Researcher: What surface of the target does the antibody cover? The target is the sporulation transcriptional regulator SpoIIID from Clostridium senegalense, and the binder is an Fv.

Target sequence: MIYYKDVEERAVKASKYIINNKSTIRETAAIFGVSKSTIHKDVTNRINLINPMLKEQVQKVLDYNKEQCSLRGGMSTKLKYKSLGAS

Starting design: VH: QVQLQQSGAEVKKPGESLKISCKGSGYSFAGYWIGWVRQMPGKGLEWMGIINPRSSNIRYSPSFQGQVTISADKSISTAYMQWSSLKASDTAMYYCAREGHRSTNIRAKYPDENKIIWGQGTMVTVSS VL: DIQMTQSPSTLSASVGDRVTITCRASQSVYDFLAWYQQKPGKAPKLLIYQASSLQSGVPSRFSGSESGTEFTLTISSLQPDDFATYYCQQLFYLPFTFGQGTKLEIK

Here is the predicted structure of the unmutated complex.
Amino acid sequence: MIYYKDVEERAVKASKYIINNKSTIRETAAIFGVSKSTIHKDVTNRINLINPMLKEQVQKVLDYNKEQCSLRGGMSTKLKYKSLGAS
Amino acid sequence: QVQLQQSGAEVKKPGESLKISCKGSGYSFAGYWIGWVRQMPGKGLEWMGIINPRSSNIRYSPSFQGQVTISADKSISTAYMQWSSLKASDTAMYYCAREGHRSTNIRAKYPDENKIIWGQGTMVTVSS
Amino acid sequence: DIQMTQSPSTLSASVGDRVTITCRASQSVYDFLAWYQQKPGKAPKLLIYQASSLQSGVPSRFSGSESGTEFTLTISSLQPDDFATYYCQQLFYLPFTFGQGTKLEIK
Repeated sequence: MIYYKDVEERAVKASKYIINNKSTIRETAAIFGVSKSTIHKDVTNRINLINPMLKEQVQKVLDYNKEQCSLRGGMSTKLKYKSLGAS
Repeated sequence: QVQLQQSGAEVKKPGESLKISCKGSGYSFAGYWIGWVRQMPGKGLEWMGIINPRSSNIRYSPSFQGQVTISADKSISTAYMQWSSLKASDTAMYYCAREGHRSTNIRAKYPDENKIIWGQGTMVTVSS
Repeated sequence: DIQMTQSPSTLSASVGDRVTITCRASQSVYDFLAWYQQKPGKAPKLLIYQASSLQSGVPSRFSGSESGTEFTLTISSLQPDDFATYYCQQLFYLPFTFGQGTKLEIK
């Protein structure tokens, strides 16, 4: 359970979580106990108002995850491969 | 080498205009935000504002909103700060800084992606 | 705006001393905090990023830590080159505010 005082703090914490863990929207929503659409709004719209640099970094992770999902679509993830270029 | 090279020192009179520059090299200039920092003589560091050179998105500190104009020309890898009418209280050292990314290394193309890189500073002196 | 309250404002110490400088944020900025060293007439130099990560080329006697909203820069054994002014900066909420600085002087 991740504590947050309000919607803006949730957006910040969700954005940091995605960047630090290379997390998907779905995974992050589960961690925060909210809907995917709520996290999506948090880390695209809301975070851009707070810190647009952070929004750009979240977007890099989201784009990477989308690309990796395509690549993994025909392959199992149980082999725990390392993410390319993870920072 | 990742570098920010700032324009040279300026000596001005009150009421004059001024535009100082910050040129980036050794990295993808448009890919990083450029911030500006003021340091008045003998004083601490003050964050002034930041620009995304790709989108021209600009955010100012409330203390500097309306006092200066930040801009960038990504085609020549240069950010600018500009005053329309200088005051004696504008006398200070002005730094530009490339903001670091919180690196995931996902699309790291250049070394030191997470490093904040500072220009050498531009001294602006405004006196009668 | 996030206030960064840095203490002490001035610190006198001798070579070989262990020194600590603290910076308190008015609200959580997580680990989005940098520490800088600045010598007269020079640009600030990054020492610590992300609260505790040592920048490459910085001596290992420098370290950073965090507890809640309090951040600490520690120099384990002061060297002559370390007499300078130190700043923290939070890099999470715009505007990215600095602490007011700590001048580290020879005792």

Modeller: It covers a mostly helical face, with the target's Val12, Ile50, Pro52, Met53 and Leu54 offering nonpolar surface among polar residues such as Lys16, Asn51 and Glu56. Numbering is sequential along each chain, not by an antibody scheme. All structures and binding effects here are computed rather than measured, and may be mistaken.

Researcher: The first step puts tyrosine in place of VL Phe96, in CDR-L3. Does the variant bind more tightly?

Modeller: No, predicted binding is essentially unchanged. Either ring packs against the target's Met53. The pose shifts and VH Arg102 comes to rest against the target's Lys16, with no net benefit, so phenylalanine stays.

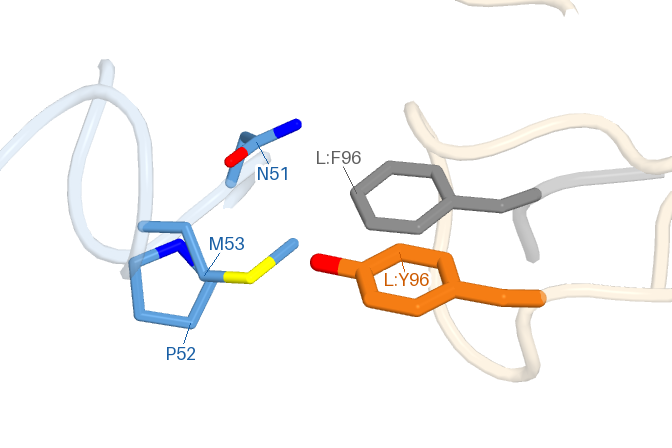
Tyrosine in place of VL Phe96 near the target's Asn51, Pro52 and Met53, with the old side chain gray, the new one orange and target residues blue. In every panel, a dashed line is a polar contact in that particular model; only those that persist from model to model count as bonds in the text.

Researcher: Is phenylalanine in place of VH Thr104, in CDR-H3, an upgrade or a downgrade?

Modeller: Neither; it is a sideways move in the prediction. Threonine only grazes the target's Ile19 and Val61. The ring does pack on Ile19, but that extra contact seems to be worth little.

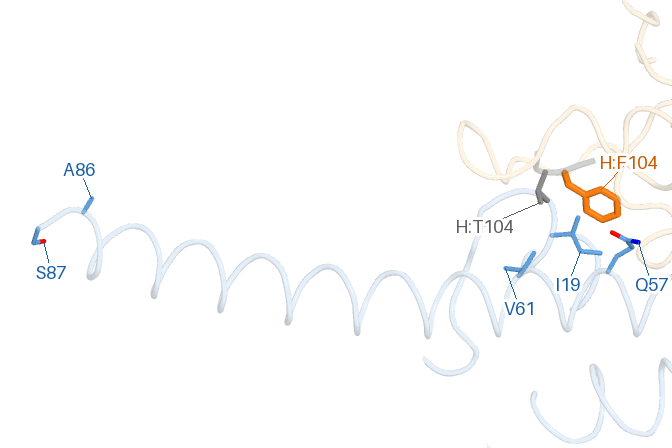
Phenylalanine in place of VH Thr104, with the target's Ile19, Gln57 and Val61.

Researcher: Is binding enhanced by leucine in place of that same VH Thr104?

Modeller: No, it is computed to be essentially unaltered. Leucine makes no lasting contact with the target. Since more contact and less give the same result, this position probably contributes little, and threonine remains.

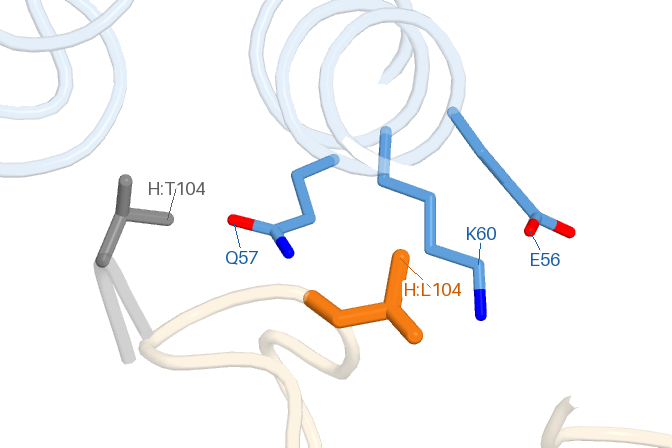
Leucine in place of VH Thr104, the old binder overlaid on the new pose, with the target's Glu56, Gln57 and Lys60.

Researcher: Does glutamine in place of VH Tyr32, in CDR-H1, improve recognition of the target?

Modeller: Yes, predicted recognition improves, and this becomes the working design. Neither residue touches the target consistently, so direct contacts do not explain the gain. The pose shifts, which may point to an indirect effect.

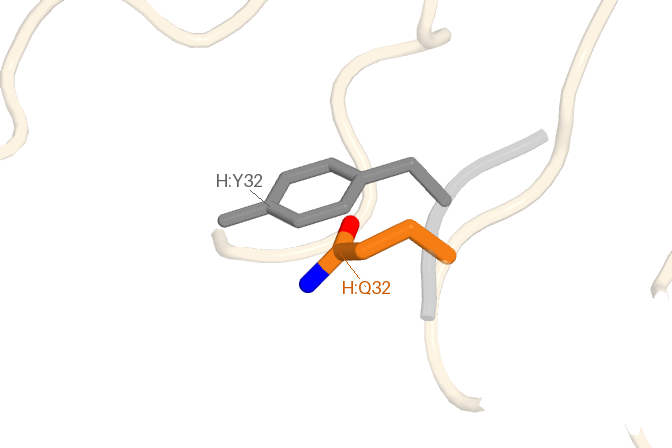
Glutamine in place of VH Tyr32, with no target residue close enough to draw.

Researcher: With aspartate in place of VL Tyr93, in CDR-L3, does the variant bind more tightly than the working design?

Modeller: No; binding is predicted to be far weaker. Tyrosine hydrogen-bonds to the target's Glu8 and packs against both Glu8 and Ile50. The variant has no reliable pose, so its contacts are unknown. Plausibly, aspartate gives up the ring's packing while bringing a negative charge near a glutamate.

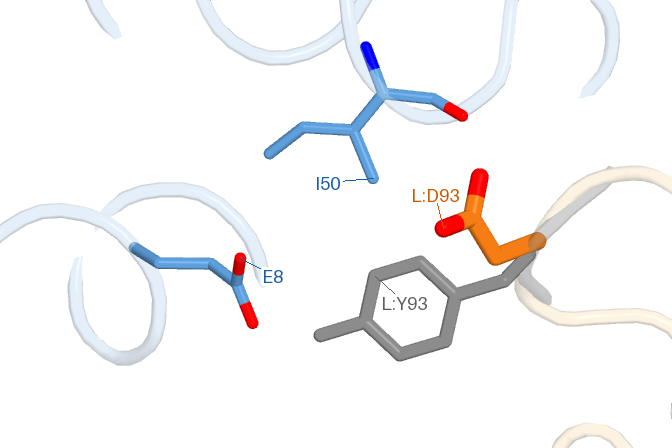
Aspartate in place of VL Tyr93, overlaid on the earlier design's pose, with the target's Glu8 and Ile50.

Researcher: Is isoleucine in place of VH His101, in CDR-H3, an upgrade or a downgrade?

Modeller: A predicted upgrade, and it joins VH Gln32 in the working design. Histidine by now only brushes the target's Met53 and Gln57, whereas isoleucine packs against Met53 and Leu54. A branched hydrocarbon probably suits that greasy patch better than a polar ring does.

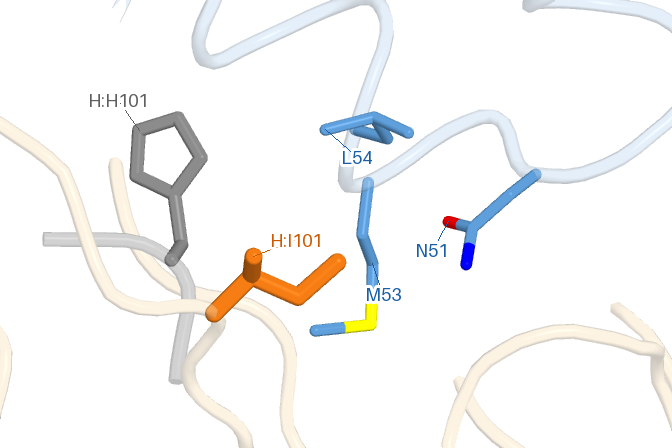
Isoleucine in place of VH His101, the old binder overlaid on the new pose, with the target's Asn51, Met53 and Leu54.

Researcher: Does leucine in place of VL Phe32, in CDR-L1, enhance binding?

Modeller: No, modelled binding is greatly diminished. The ring spans the target's Val12, Lys16 and Leu54, while leucine just skims Asn51 and Leu54. VL Phe96 gains packing on the target's Asn51, but VL Tyr30 loses its hydrogen bond to the target's Glu8. Being nonpolar is apparently not enough here without the ring's breadth.

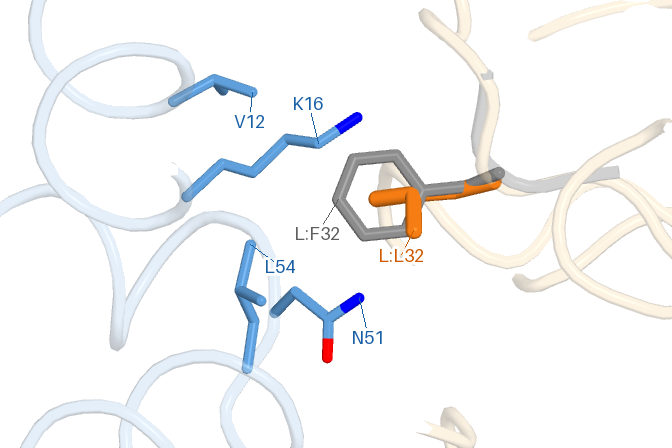
Leucine in place of VL Phe32, with the target's Val12, Lys16, Asn51 and Leu54.

Researcher: In the same loop, does phenylalanine in place of VL Tyr30 improve recognition?

Modeller: No, recognition is predicted to worsen sharply. Both rings pack on the target's Glu9 and Val12, but phenylalanine lacks the hydroxyl and loses the hydrogen bond to Glu8. That bond is the likely cause, and a new one from VH Asn114 to the target's Gln57 does not make up for it.

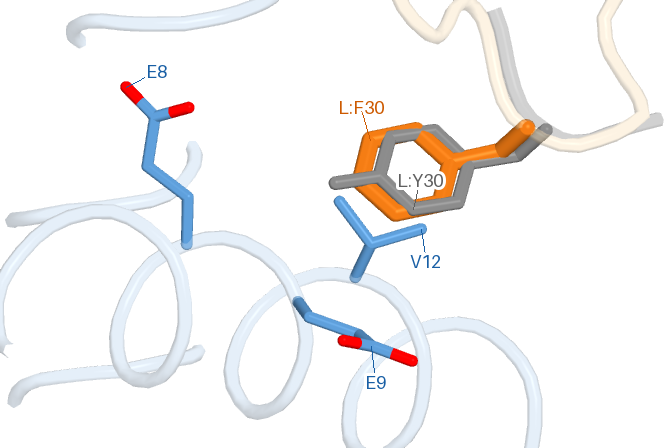
Phenylalanine in place of VL Tyr30, with the target's Glu8, Glu9 and Val12.

Researcher: Does lysine in place of VL Phe96 give tighter binding?

Modeller: No; the expected binding is much weaker. Lysine hardly reaches the target's Met53, where the ring was packed. VH Glu99 also leaves Met53, and VH Ile101 trades Met53 and Leu54 for the target's Gln57. VH Arg102 gains a backbone hydrogen bond to Gln57 but lies near the like charge of the target's Lys16. A charged, flexible side chain here seems to unsettle the whole nonpolar cluster.

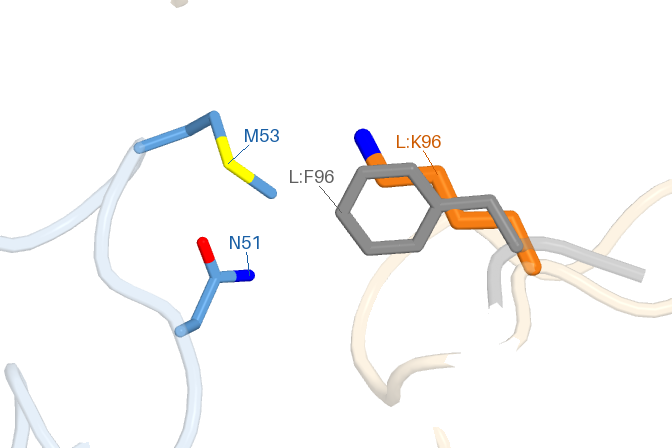
Lysine in place of VL Phe96, with the target's Asn51 and Met53.

Researcher: Is tyrosine in place of VH Asn105, in CDR-H3, an upgrade or a downgrade?

Modeller: A large predicted downgrade. Asparagine has no consistent contact, and tyrosine packs on the target's Asn20, Asn21 and Lys22. However, VL Tyr30 loses its hydrogen bond to the target's Glu8. Accommodating the ring may cost the binder a more valuable contact elsewhere.

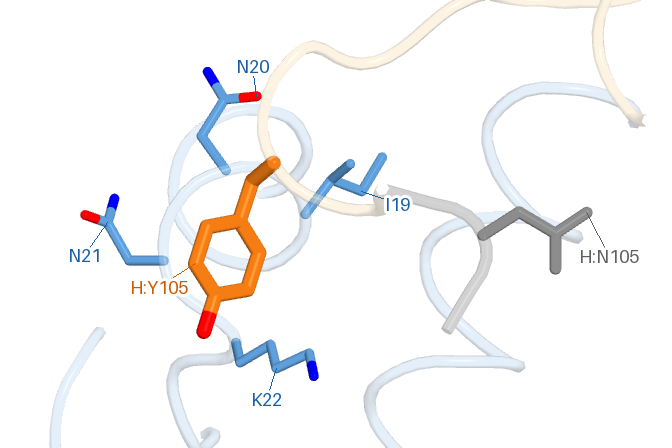
Tyrosine in place of VH Asn105, the old binder overlaid on the new pose, with the target's Ile19, Asn20, Asn21 and Lys22.

Researcher: Is binding enhanced by methionine in place of VH Glu99, also in CDR-H3?

Modeller: No, the prediction is essentially unaltered. Both side chains lie against the target's Met53, and VH Asn114 picks up a hydrogen bond to the target's Gln57. Removing the charge brings no evident gain, so glutamate stays.

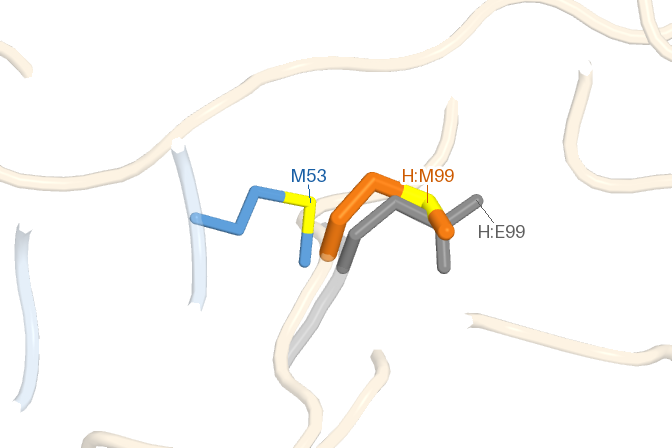
Methionine in place of VH Glu99, with the target's Met53.

Researcher: Tyrosine in place of VL Phe96 returns, now alongside VH Gln32 and Ile101. Does recognition improve?

Modeller: No, predicted recognition worsens. Tyrosine keeps the packing on the target's Met53 and adds a hydrogen bond to Asn51, but VL Tyr93 comes off the target's Ile50, which may outweigh it. A substitution that is neutral in one design can be costly in another.

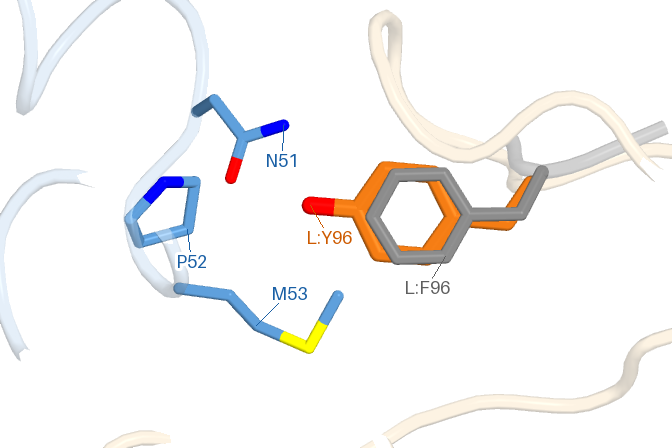
Tyrosine in place of VL Phe96, with the target's Asn51, Pro52 and Met53.

Researcher: Does tyrosine in place of VH Arg102, in CDR-H3, make the binder hold more tightly?

Modeller: Yes, it is predicted to bind more tightly, and the substitution is carried forward. Arginine has no stable contact in the working design. Tyrosine packs on the target's Lys16, Ile19 and Asn20, hydrogen-bonds to Asn20 and makes a backbone hydrogen bond to Gln57. A neutral ring can lie along a lysine's hydrocarbon stem, where arginine probably suffers from sharing its charge.

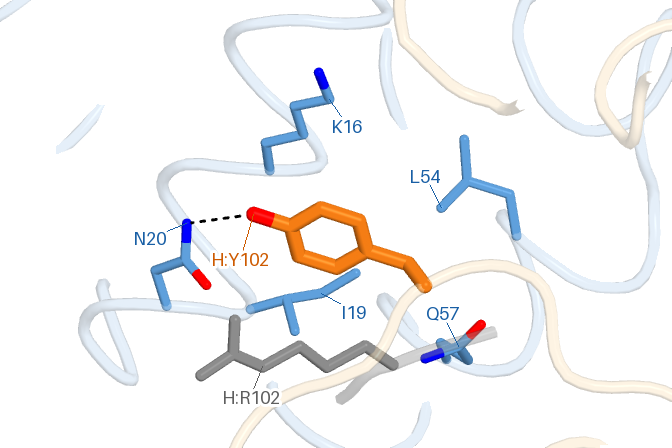
Tyrosine in place of VH Arg102, with the target's Lys16, Ile19, Asn20, Leu54 and Gln57.

Researcher: Is serine in place of VH Ile50, in CDR-H2, an upgrade or a downgrade?

Modeller: Neither, by the prediction, so isoleucine stays. Serine gives up most of the contact with the target's Met53. VH Trp33 and Asn52 lose their hydrogen bonds to the target's Glu56, and VH Ile106 leaves its Lys22. New contacts may compensate: Trp33 packs on Glu56, VH Arg59 packs on the target's Pro52, and VH Ile101 makes a backbone hydrogen bond to its Gln57.

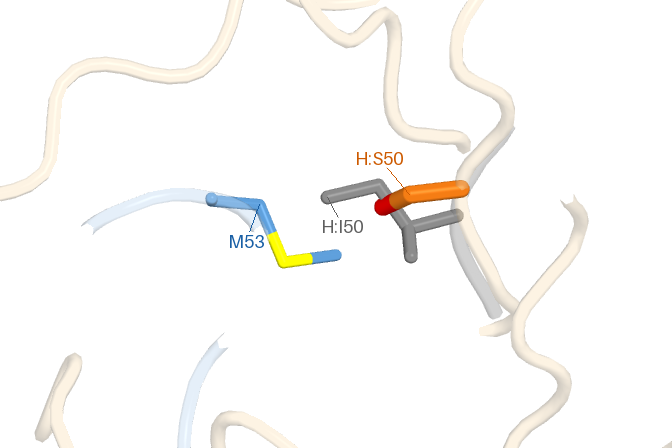
Serine in place of VH Ile50, with the target's Met53.

Researcher: Does histidine in place of VL Phe92, in CDR-L3, enhance binding?

Modeller: No, computed binding is strongly diminished. Histidine keeps the backbone hydrogen bond to the target's Asn51 and gains a bond to Glu8, but loses the packing on Val12 and Ile50. VL Tyr30 and VH Tyr102 lose their bonds to the target's Glu8 and Asn20, and VH Ile50 leaves its Met53. Despite some new packing elsewhere, a polar ring looks like a poor cover for this nonpolar spot.

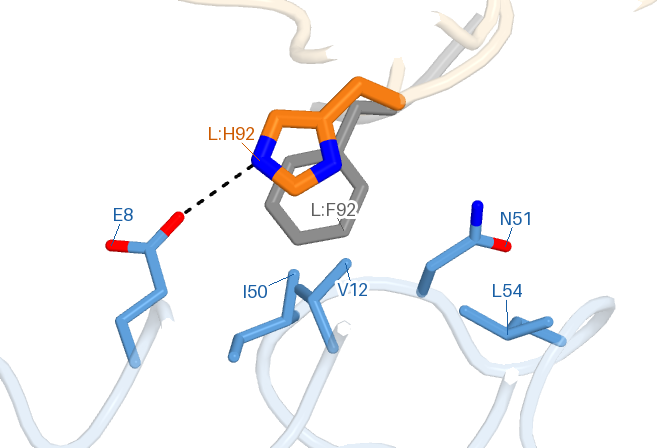
Histidine in place of VL Phe92, with the target's Glu8, Val12, Ile50, Asn51 and Leu54.

Researcher: Does serine in place of VH Tyr110, in CDR-H3, improve recognition?

Modeller: No; predicted recognition is unaffected. Neither residue stays in contact with the target, which fits the indifference, and tyrosine is retained.

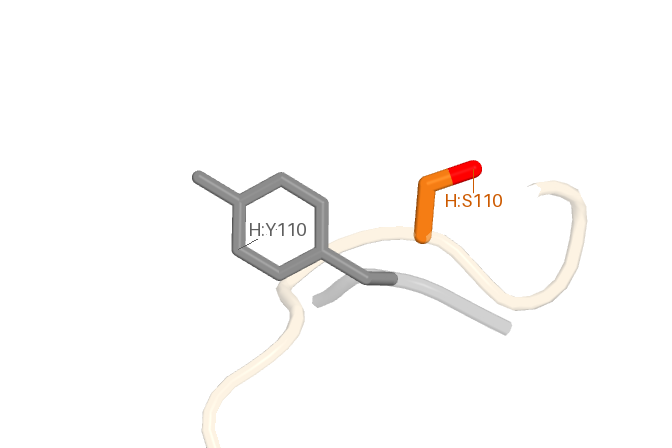
Serine in place of VH Tyr110, with no target residue close enough to draw.

Researcher: With histidine in place of VL Tyr30, is binding tighter?

Modeller: No; it is modelled as far weaker. Histidine keeps the packing on the target's Val12 but loses Glu8 and Glu9, hydrogen bond included, although VH Tyr102 gains contact with the target's Leu54. Together with the phenylalanine result, this suggests the position needs both tyrosine's reach and its hydroxyl.

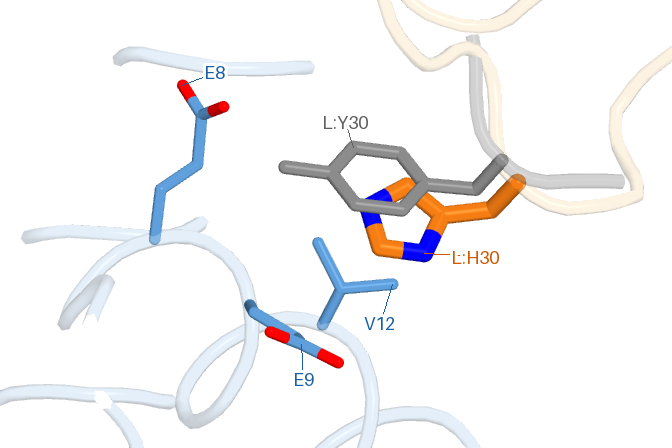
Histidine in place of VL Tyr30, with the target's Glu8, Glu9 and Val12.

Researcher: Is glutamine in place of VH Ile106, in CDR-H3, an upgrade or a downgrade?

Modeller: A sideways move in predicted binding, and it is not kept. Isoleucine packs on the target's Lys22 and Val61, whereas glutamine merely grazes Ile19. That packing appears dispensable.

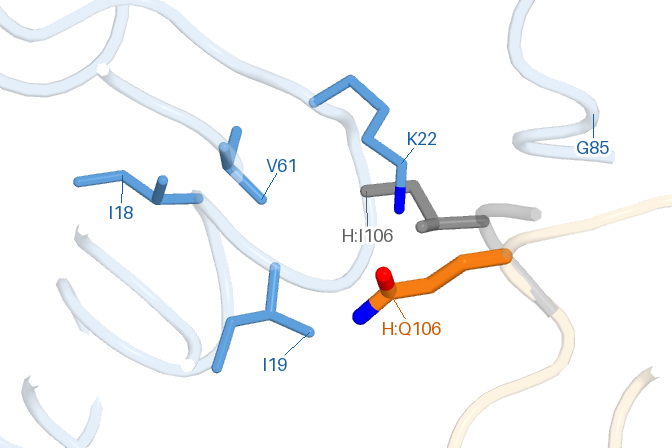
Glutamine in place of VH Ile106, with the target's Ile19, Lys22 and Val61.

Researcher: Which design is best overall?

Modeller: The one with glutamine in place of VH Tyr32, isoleucine in place of VH His101 and tyrosine in place of VH Arg102. It is predicted to bind far better than the starting design, with a confidently modelled interface.

Final design: VH: QVQLQQSGAEVKKPGESLKISCKGSGYSFAGQWIGWVRQMPGKGLEWMGIINPRSSNIRYSPSFQGQVTISADKSISTAYMQWSSLKASDTAMYYCAREGIYSTNIRAKYPDENKIIWGQGTMVTVSS VL: DIQMTQSPSTLSASVGDRVTITCRASQSVYDFLAWYQQKPGKAPKLLIYQASSLQSGVPSRFSGSESGTEFTLTISSLQPDDFATYYCQQLFYLPFTFGQGTKLEIK

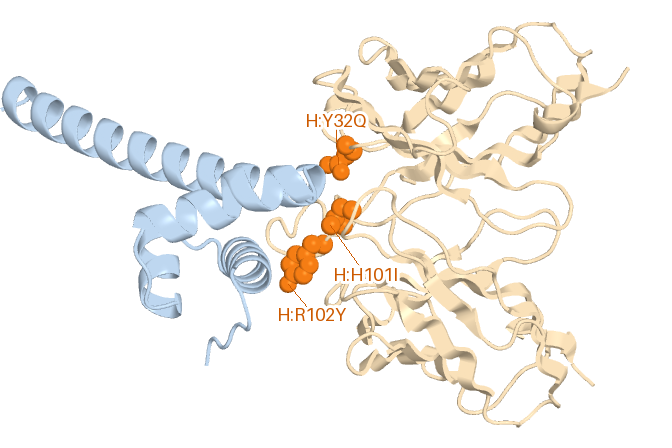
The final complex, with the target pale blue, the binder pale orange and the side chains that differ from the start as orange spheres.

Researcher: So what does this target want from a binder?

Modeller: The predictions favor keeping the VL aromatics: tyrosines at 30 and 93 to hydrogen-bond with the target's Glu8, and phenylalanines at 32, 92 and 96 to cover its Val12, Ile50, Met53 and Leu54. In VH they favor a nonpolar side chain at 101 against the target's Met53, tyrosine at 102 against its Lys16, Ile19 and Asn20, and glutamine at 32 for reasons the contacts leave open. The salt bridge from VL Asp31 to the target's Lys16 is present at both start and finish, but is untested.

VH positions 50, 99, 104, 106 and 110 tolerate the substitutions tried. The predictions argue against making the VL rings smaller, more polar or charged, and against a bulky ring at VH 105. Be wary, too, of anything that disturbs the bond from VL Tyr30 to the target's Glu8, since every variant seen to lose it is predicted to bind far more weakly.